# Side-chain swaps in a minibinder for Pseudomonas tetraacyldisaccharide 4'-kinase

The target, from Pseudomonas tetraacyldisaccharide 4'-kinase: TDREDGFAFQLLPTELVNLASGERRPLDHFPPGQALHAVAGIGNPQRFFKTLETLHWRPIPHGFADHAEYSAQALNFTPSLPVVMTEKDAVKCRAFAAPDWWYLVVD

The starting binder, a helical design of 74 residues: NAYERIKGKIDPSLSYEEQLKQAKAIKQKYENAYADKLINGGPLDEKTRDYYRNSLYAADDIINELQRKIKAQQ

Predicted complex (target, then binder):
């Protein structure tokens, strides 16, 4: 073990990826205070939503069960704001992604 | 707790389908109110943020629970 015995490794956000275009953007693509819709599976949604808050964004949380149907209608939130989700959830949504939907890359 | 507070707004004598409509309407009301605060308000204190987050979590739990019950009837 070189240095793993006394340290915990944290997954850290690194960039945003647009679901529709595949375009990658740095985290400052959204300014501090940006209101957005945050989508996560309900197994561990609080961790994801809290991560977005540490980036100084203002997420409106949306939790979906494992059996939930992800669809364009289900994610057509009001008011209209950017949507940010986990990479895992993005896989489920790619086929019907709207232009302002992003996933957060974490290392 | 937030689950009991939100569940208490739903008429338990209705069919699961009708309860789901109520749960979705309740969720939308909290989403609209919270979005207004996030877009038009200044800093949010932790208590207000927790109130809205927990209300939205509860609404989603109830919606997911009702969807599961409806599917089990089919």

The site centres on a target strand running from R58 to F64. Around it lie a second strand carrying A35, a helix bearing Q46, F49 and E53, and loop residues including H67, T78, P79 and L81. The binder faces this surface with its second and third helices.

All structures and binding outcomes here are computed, and none has been measured. Each candidate makes its swaps in the best design so far and is compared with it.

## 1. N32D

Binder N32, in helix 2, grazes the target's T78 and P79. Against the starting design, the N32D candidate is predicted to bind tighter, and the swap is kept. The aspartate brushes only T78, so the contacts do not explain the gain.

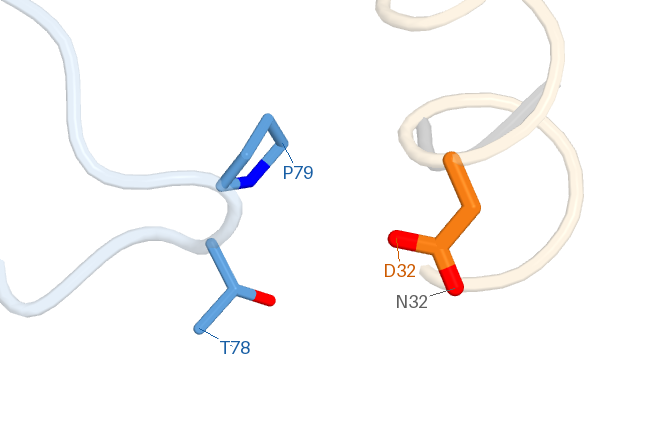
N32D near target T78 and P79, with the old side chain gray, the new one orange and target residues blue. Throughout, dashed lines are the polar contacts of just the one model drawn; some don't hold up in repeat predictions, and the text doesn't count them.

## 2. R53N

Binder R53, in helix 3, packs against the target's E53 and forms a salt bridge with it. Adding R53N should make binding much weaker, so arginine stays. The candidate has no reliable modelled pose. Losing the charge pair may contribute, but without a pose that is conjecture.

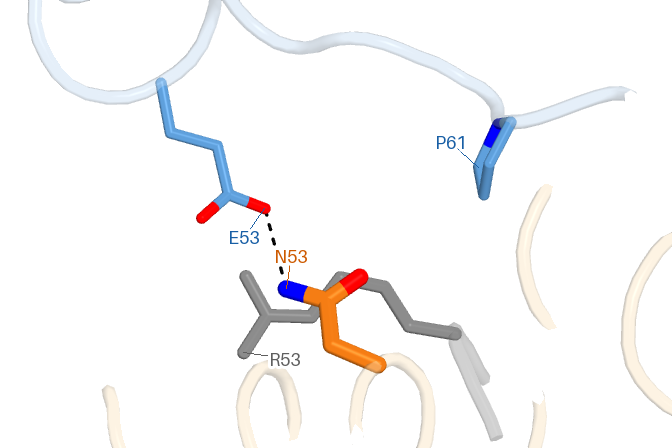
R53N with target E53 and P61.

## 3. L44I and D45S

Binder L44 and D45, in the loop between helices 2 and 3, make no lasting target contact. Introduced together, L44I and D45S improve predicted binding, and both carry forward. I44 just reaches the target's R58, while S45 stays clear. An effect on loop shape is possible, but neither swap can be credited alone.

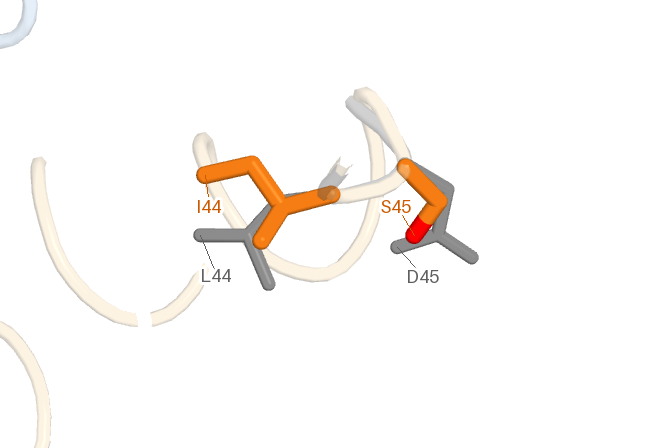
L44I and D45S, with no target residue close enough to draw.

## 4. L38D and R49K

Binder L38, in helix 2, packs against target R58 and I60, and its backbone hydrogen-bonds to R58. Binder R49, in helix 3, skims target E53. With L38D and R49K, much of the predicted affinity is lost, and both are dropped. No dependable pose emerges. Aspartate is the likelier cause, since it puts a charge where leucine covered a hydrophobic surface.

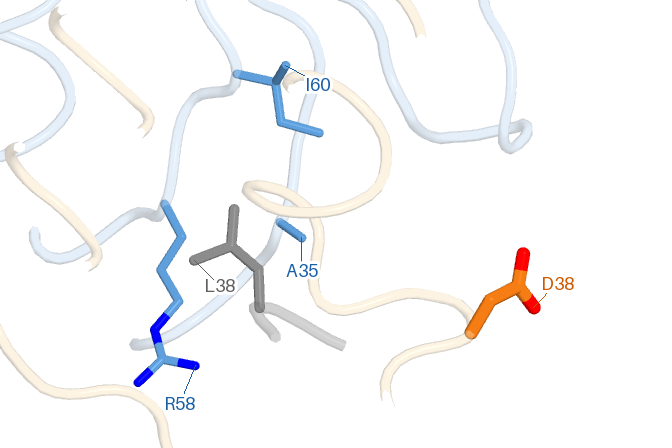
L38D overlaid on the earlier design's pose, with target A35, R58 and I60.

## 5. D60N

Binder D60, in helix 3, rests on target G63 and hydrogen-bonds to its backbone. The D60N candidate loses predicted affinity and is set aside. Asparagine bonds instead to the backbone of target P61 and lies against H62. Its amide can donate a hydrogen bond, which probably explains the new partner, though not clearly the loss.

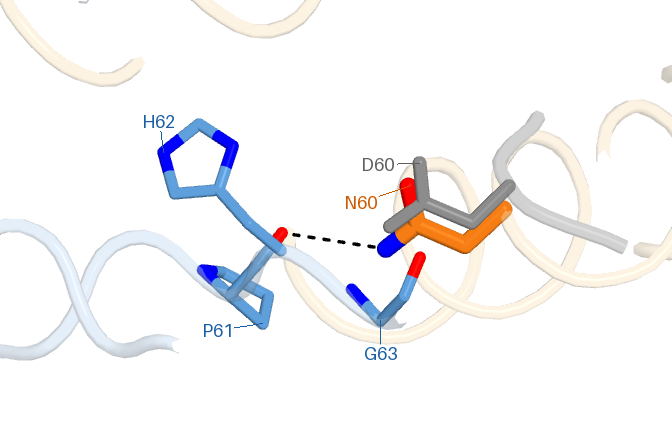
D60N with target P61, H62 and G63.

## 6. R53N

Binder R53, the salt-bridge partner of target E53, is swapped again, now with I44 and S45 present. Compared with the best design so far, this candidate is predicted to bind tighter, and N53 is adopted. Asparagine hydrogen-bonds to target E53, so a neutral partner can evidently serve. The contacts do not explain the reversal from candidate 2, which warns against judging a swap in only one background.

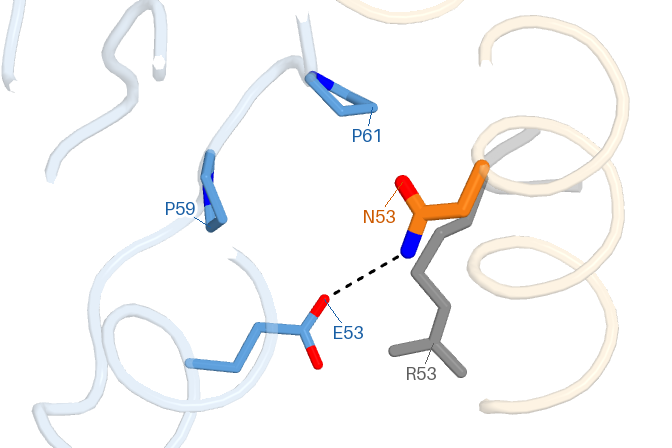
R53N with target E53, P59 and P61.

## 7. E31V and Y57T

Binder E31, in helix 2, packs on and hydrogen-bonds to target H62. Binder Y57, in helix 3, lies against target Q46, F49 and P61. Adding E31V and Y57T should weaken binding greatly, so the pair is discarded. The model finds no convincing pose. Threonine probably cannot fill the space of the aromatic ring, although this candidate cannot separate the swaps.

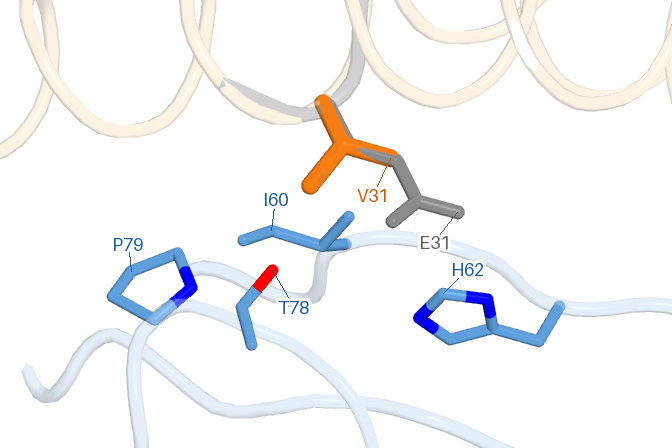
E31V overlaid on the earlier design's pose, with target I60, H62, T78 and P79.

## 8. G41E and L56A

Binder G41, in the loop after helix 2, lightly touches target R58, and binder L56, in helix 3, packs on target P61. Together, G41E and L56A severely impair predicted binding, and neither is kept. The pose is uncertain. Alanine may leave the proline uncovered, or the loop may need glycine's flexibility.

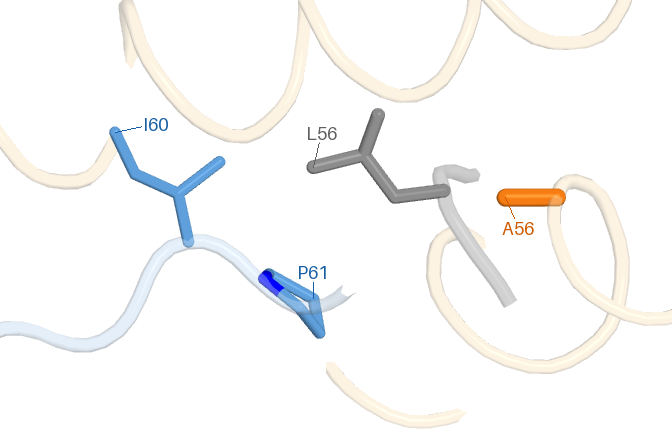
L56A with target I60 and P61.

## 9. L38G and N53T

Binder L38 sits on target R58 and I60, while binder N53 hydrogen-bonds to target E53. As a result of L38G and N53T, predicted affinity falls steeply, and both are dropped.

G38 only grazes target R58, and T53 brushes target E53 and P61 without the hydrogen bond. Binder I39 also leaves target L81. New contacts from binder Q28, E31 and Y34 apparently cannot compensate for the lost packing and bonding.

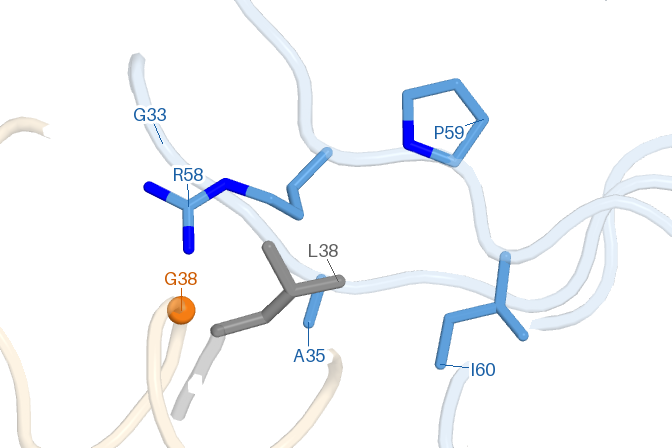
L38G with target A35, R58 and I60.

## 10. L38Q

Binder L38, the side chain covering target R58 and I60, now changes alone. The L38Q candidate loses a great deal of predicted affinity, so leucine stays. No trustworthy pose is found. Glutamine is similar in size but polar, which suggests that this position needs hydrophobic character as well as bulk.

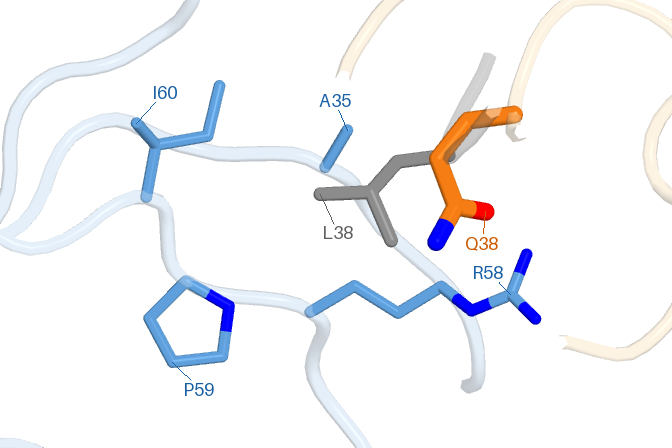
L38Q overlaid on the earlier design's pose, with target A35, R58 and I60.

## 11. A35Y and N64L

Binder A35, in helix 2, packs on target P79. Binder N64, in helix 3, contacts target A65 and has a backbone hydrogen bond with H67. Against the best design so far, the candidate with A35Y and N64L is predicted to bind far more weakly and is set aside. It lacks a credible pose. Tyrosine may crowd the space alanine occupies, or leucine may suit the target's exposed backbone poorly.

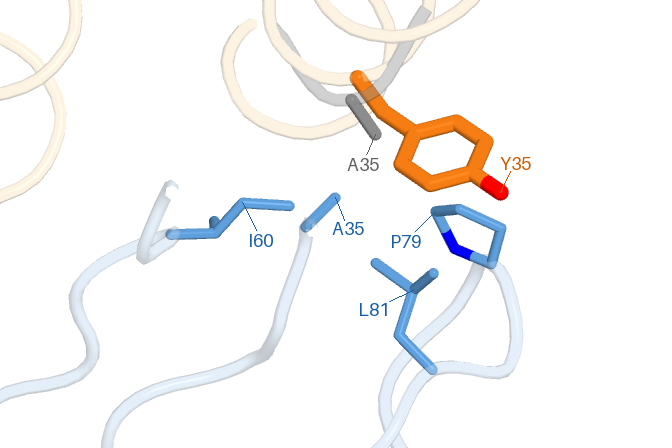
A35Y overlaid on the earlier design's pose, with target A35, I60, P79 and L81.

## 12. Q28H and L38E

Binder Q28, in helix 2, hydrogen-bonds to target T78, and binder L38 packs on target R58 and I60. Adding Q28H and L38E should make binding much weaker, and neither carries forward. The model cannot place this candidate reliably. Glutamate might pair with R58, yet the result matches the other polar swaps at position 38. Histidine's share is unknown.

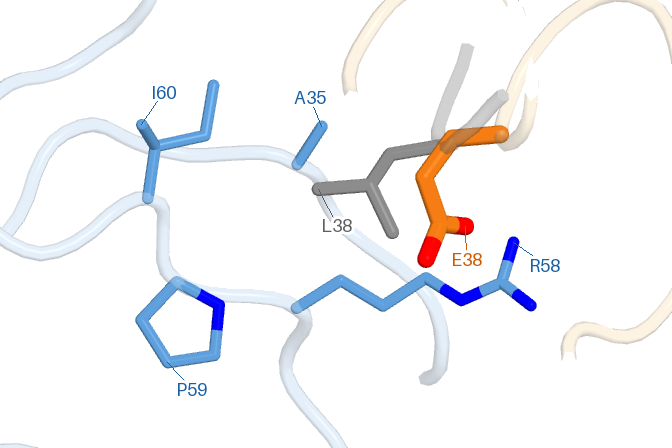
L38E overlaid on the earlier design's pose, with target A35, R58 and I60.

## 13. R68Q

Binder R68, in helix 3, makes glancing contact with target H67. R68Q has essentially no effect on predicted binding, so arginine remains. Glutamine packs against H67, suggesting that this peripheral position tolerates either long polar side chain.

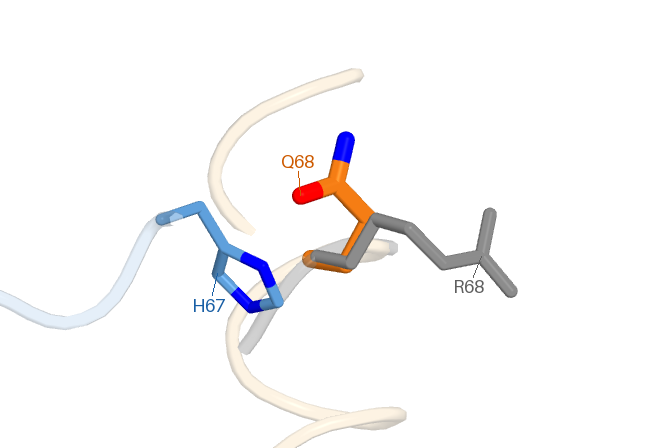
R68Q with target H67.

## 14. K7L and E31V

Binder K7, in helix 1, has no persistent target contact, while binder E31 packs on and hydrogen-bonds to target H62. With K7L and E31V, predicted affinity is gained, and both are kept.

L7 stays off the interface, V31 packs on target I60, and binder Q28 gains a hydrogen bond to the backbone of target T78. Valine against isoleucine is a plausible hydrophobic match, though K7L may contribute. Since V31 is tolerated here, Y57T becomes the main suspect in candidate 7.

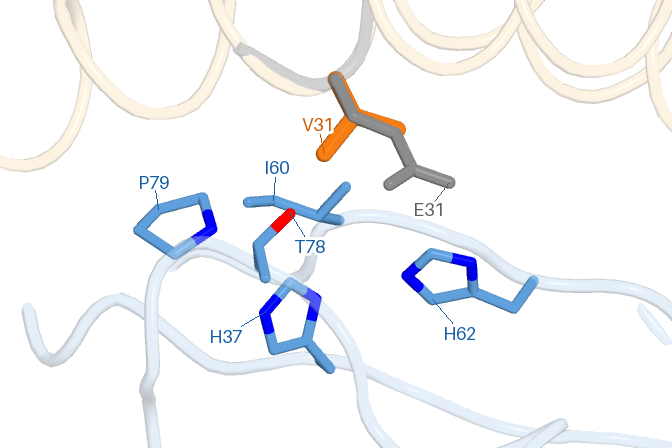
E31V with target H37, I60, H62 and T78.

## 15. L38I and D60N

Binder L38 covers target R58 and I60, and binder D60 hydrogen-bonds to the backbone of target G63. The candidate with L38I and D60N gains predicted affinity and becomes the best design so far.

I38 packs on target A35 as well as R58 and I60. N60 bonds to the backbone of target P61 and touches both H62 and G63. Because D60N alone fared worse earlier, isoleucine's broader packing is a tempting explanation, but the background has also changed.

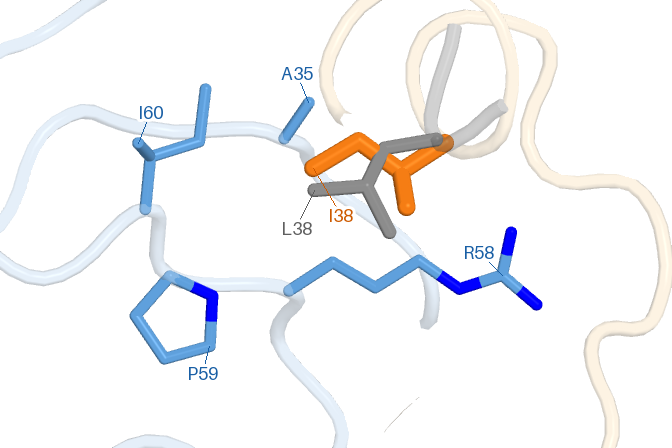
L38I with target A35, R58 and I60.

## 16. L56F and N60K

Binder L56 rests on target P61, and binder N60 hydrogen-bonds to that proline's backbone while contacting H62 and G63. Introduced together, L56F and N60K sharply impair predicted binding and are discarded. No well-defined pose results. Either larger side chain could keep helix 3 from lying close to the target strand.

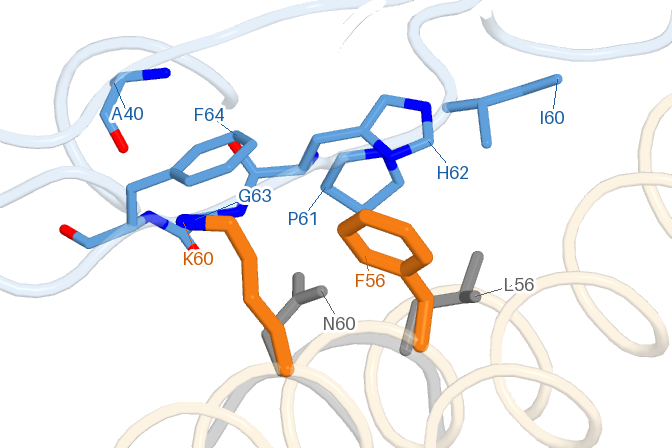
L56F and N60K overlaid on the earlier design's pose, with target I60, P61, H62 and G63.

## 17. A35P and G41N

Binder A35 packs on target P79, and binder G41 skims target R58. As a result of A35P and G41N, predicted affinity drops greatly, and neither is kept.

Binder P35 and Y34 now touch target I60, while N41 has no stable contact. Binder I38 loses target A35 and I60, and binder I39 loses L81. Proline may distort helix 2, though replacing the loop glycine could also displace it.

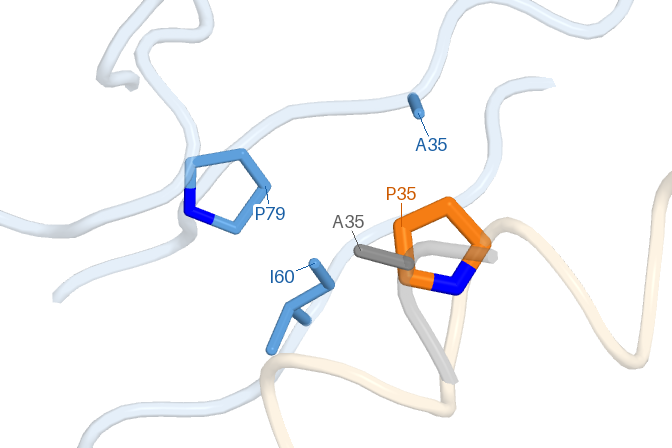
A35P with target A35, I60 and P79.

## What the target wants

The best design overall is candidate 15, which carries K7L, E31V, N32D, L38I, L44I, D45S, R53N and D60N. It has a confidently modelled interface and is predicted to bind far better than the start.

Its sequence: NAYERILGKIDPSLSYEEQLKQAKAIKQKYVDAYADKIINGGPISEKTRDYYNNSLYAANDIINELQRKIKAQQ

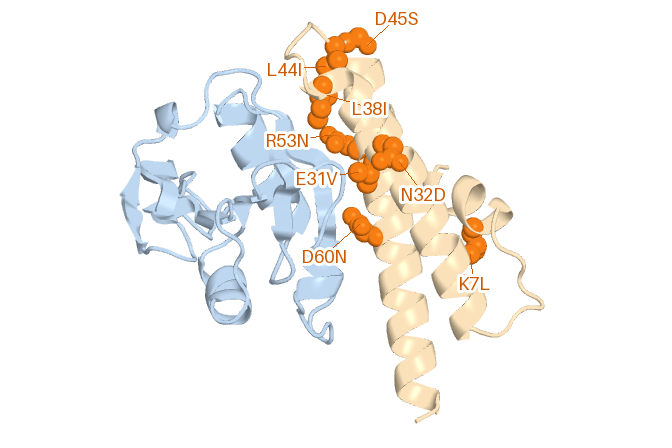
The final complex, with the target pale blue, the binder pale orange and side chains that differ from the start as orange spheres.

The predictions favor a hydrophobic face on helix 2, with binder V31, A35, I38 and I39 covering target A35, I60, P79, L81 and the side of R58. Binder position 38 has the clearest preference, for leucine or isoleucine. On helix 3, they favor keeping L56 and aromatic Y57 against target P61, with Y57 also reaching Q46 and F49.

Polar side chains surround this core. Binder K27 hydrogen-bonds to target H62, Q28 to T78 and N53 to E53, while binder N60 and N64 bond to the target strand's backbone. The asparagines at 53 and 60 appear to depend on their background.

The predictions argue against polar residues or glycine at binder position 38. Less firmly, because these swaps came in pairs, they discourage tyrosine or proline at 35, resizing 56, shrinking 57, lysine at 60 and replacing the loop glycine at 41.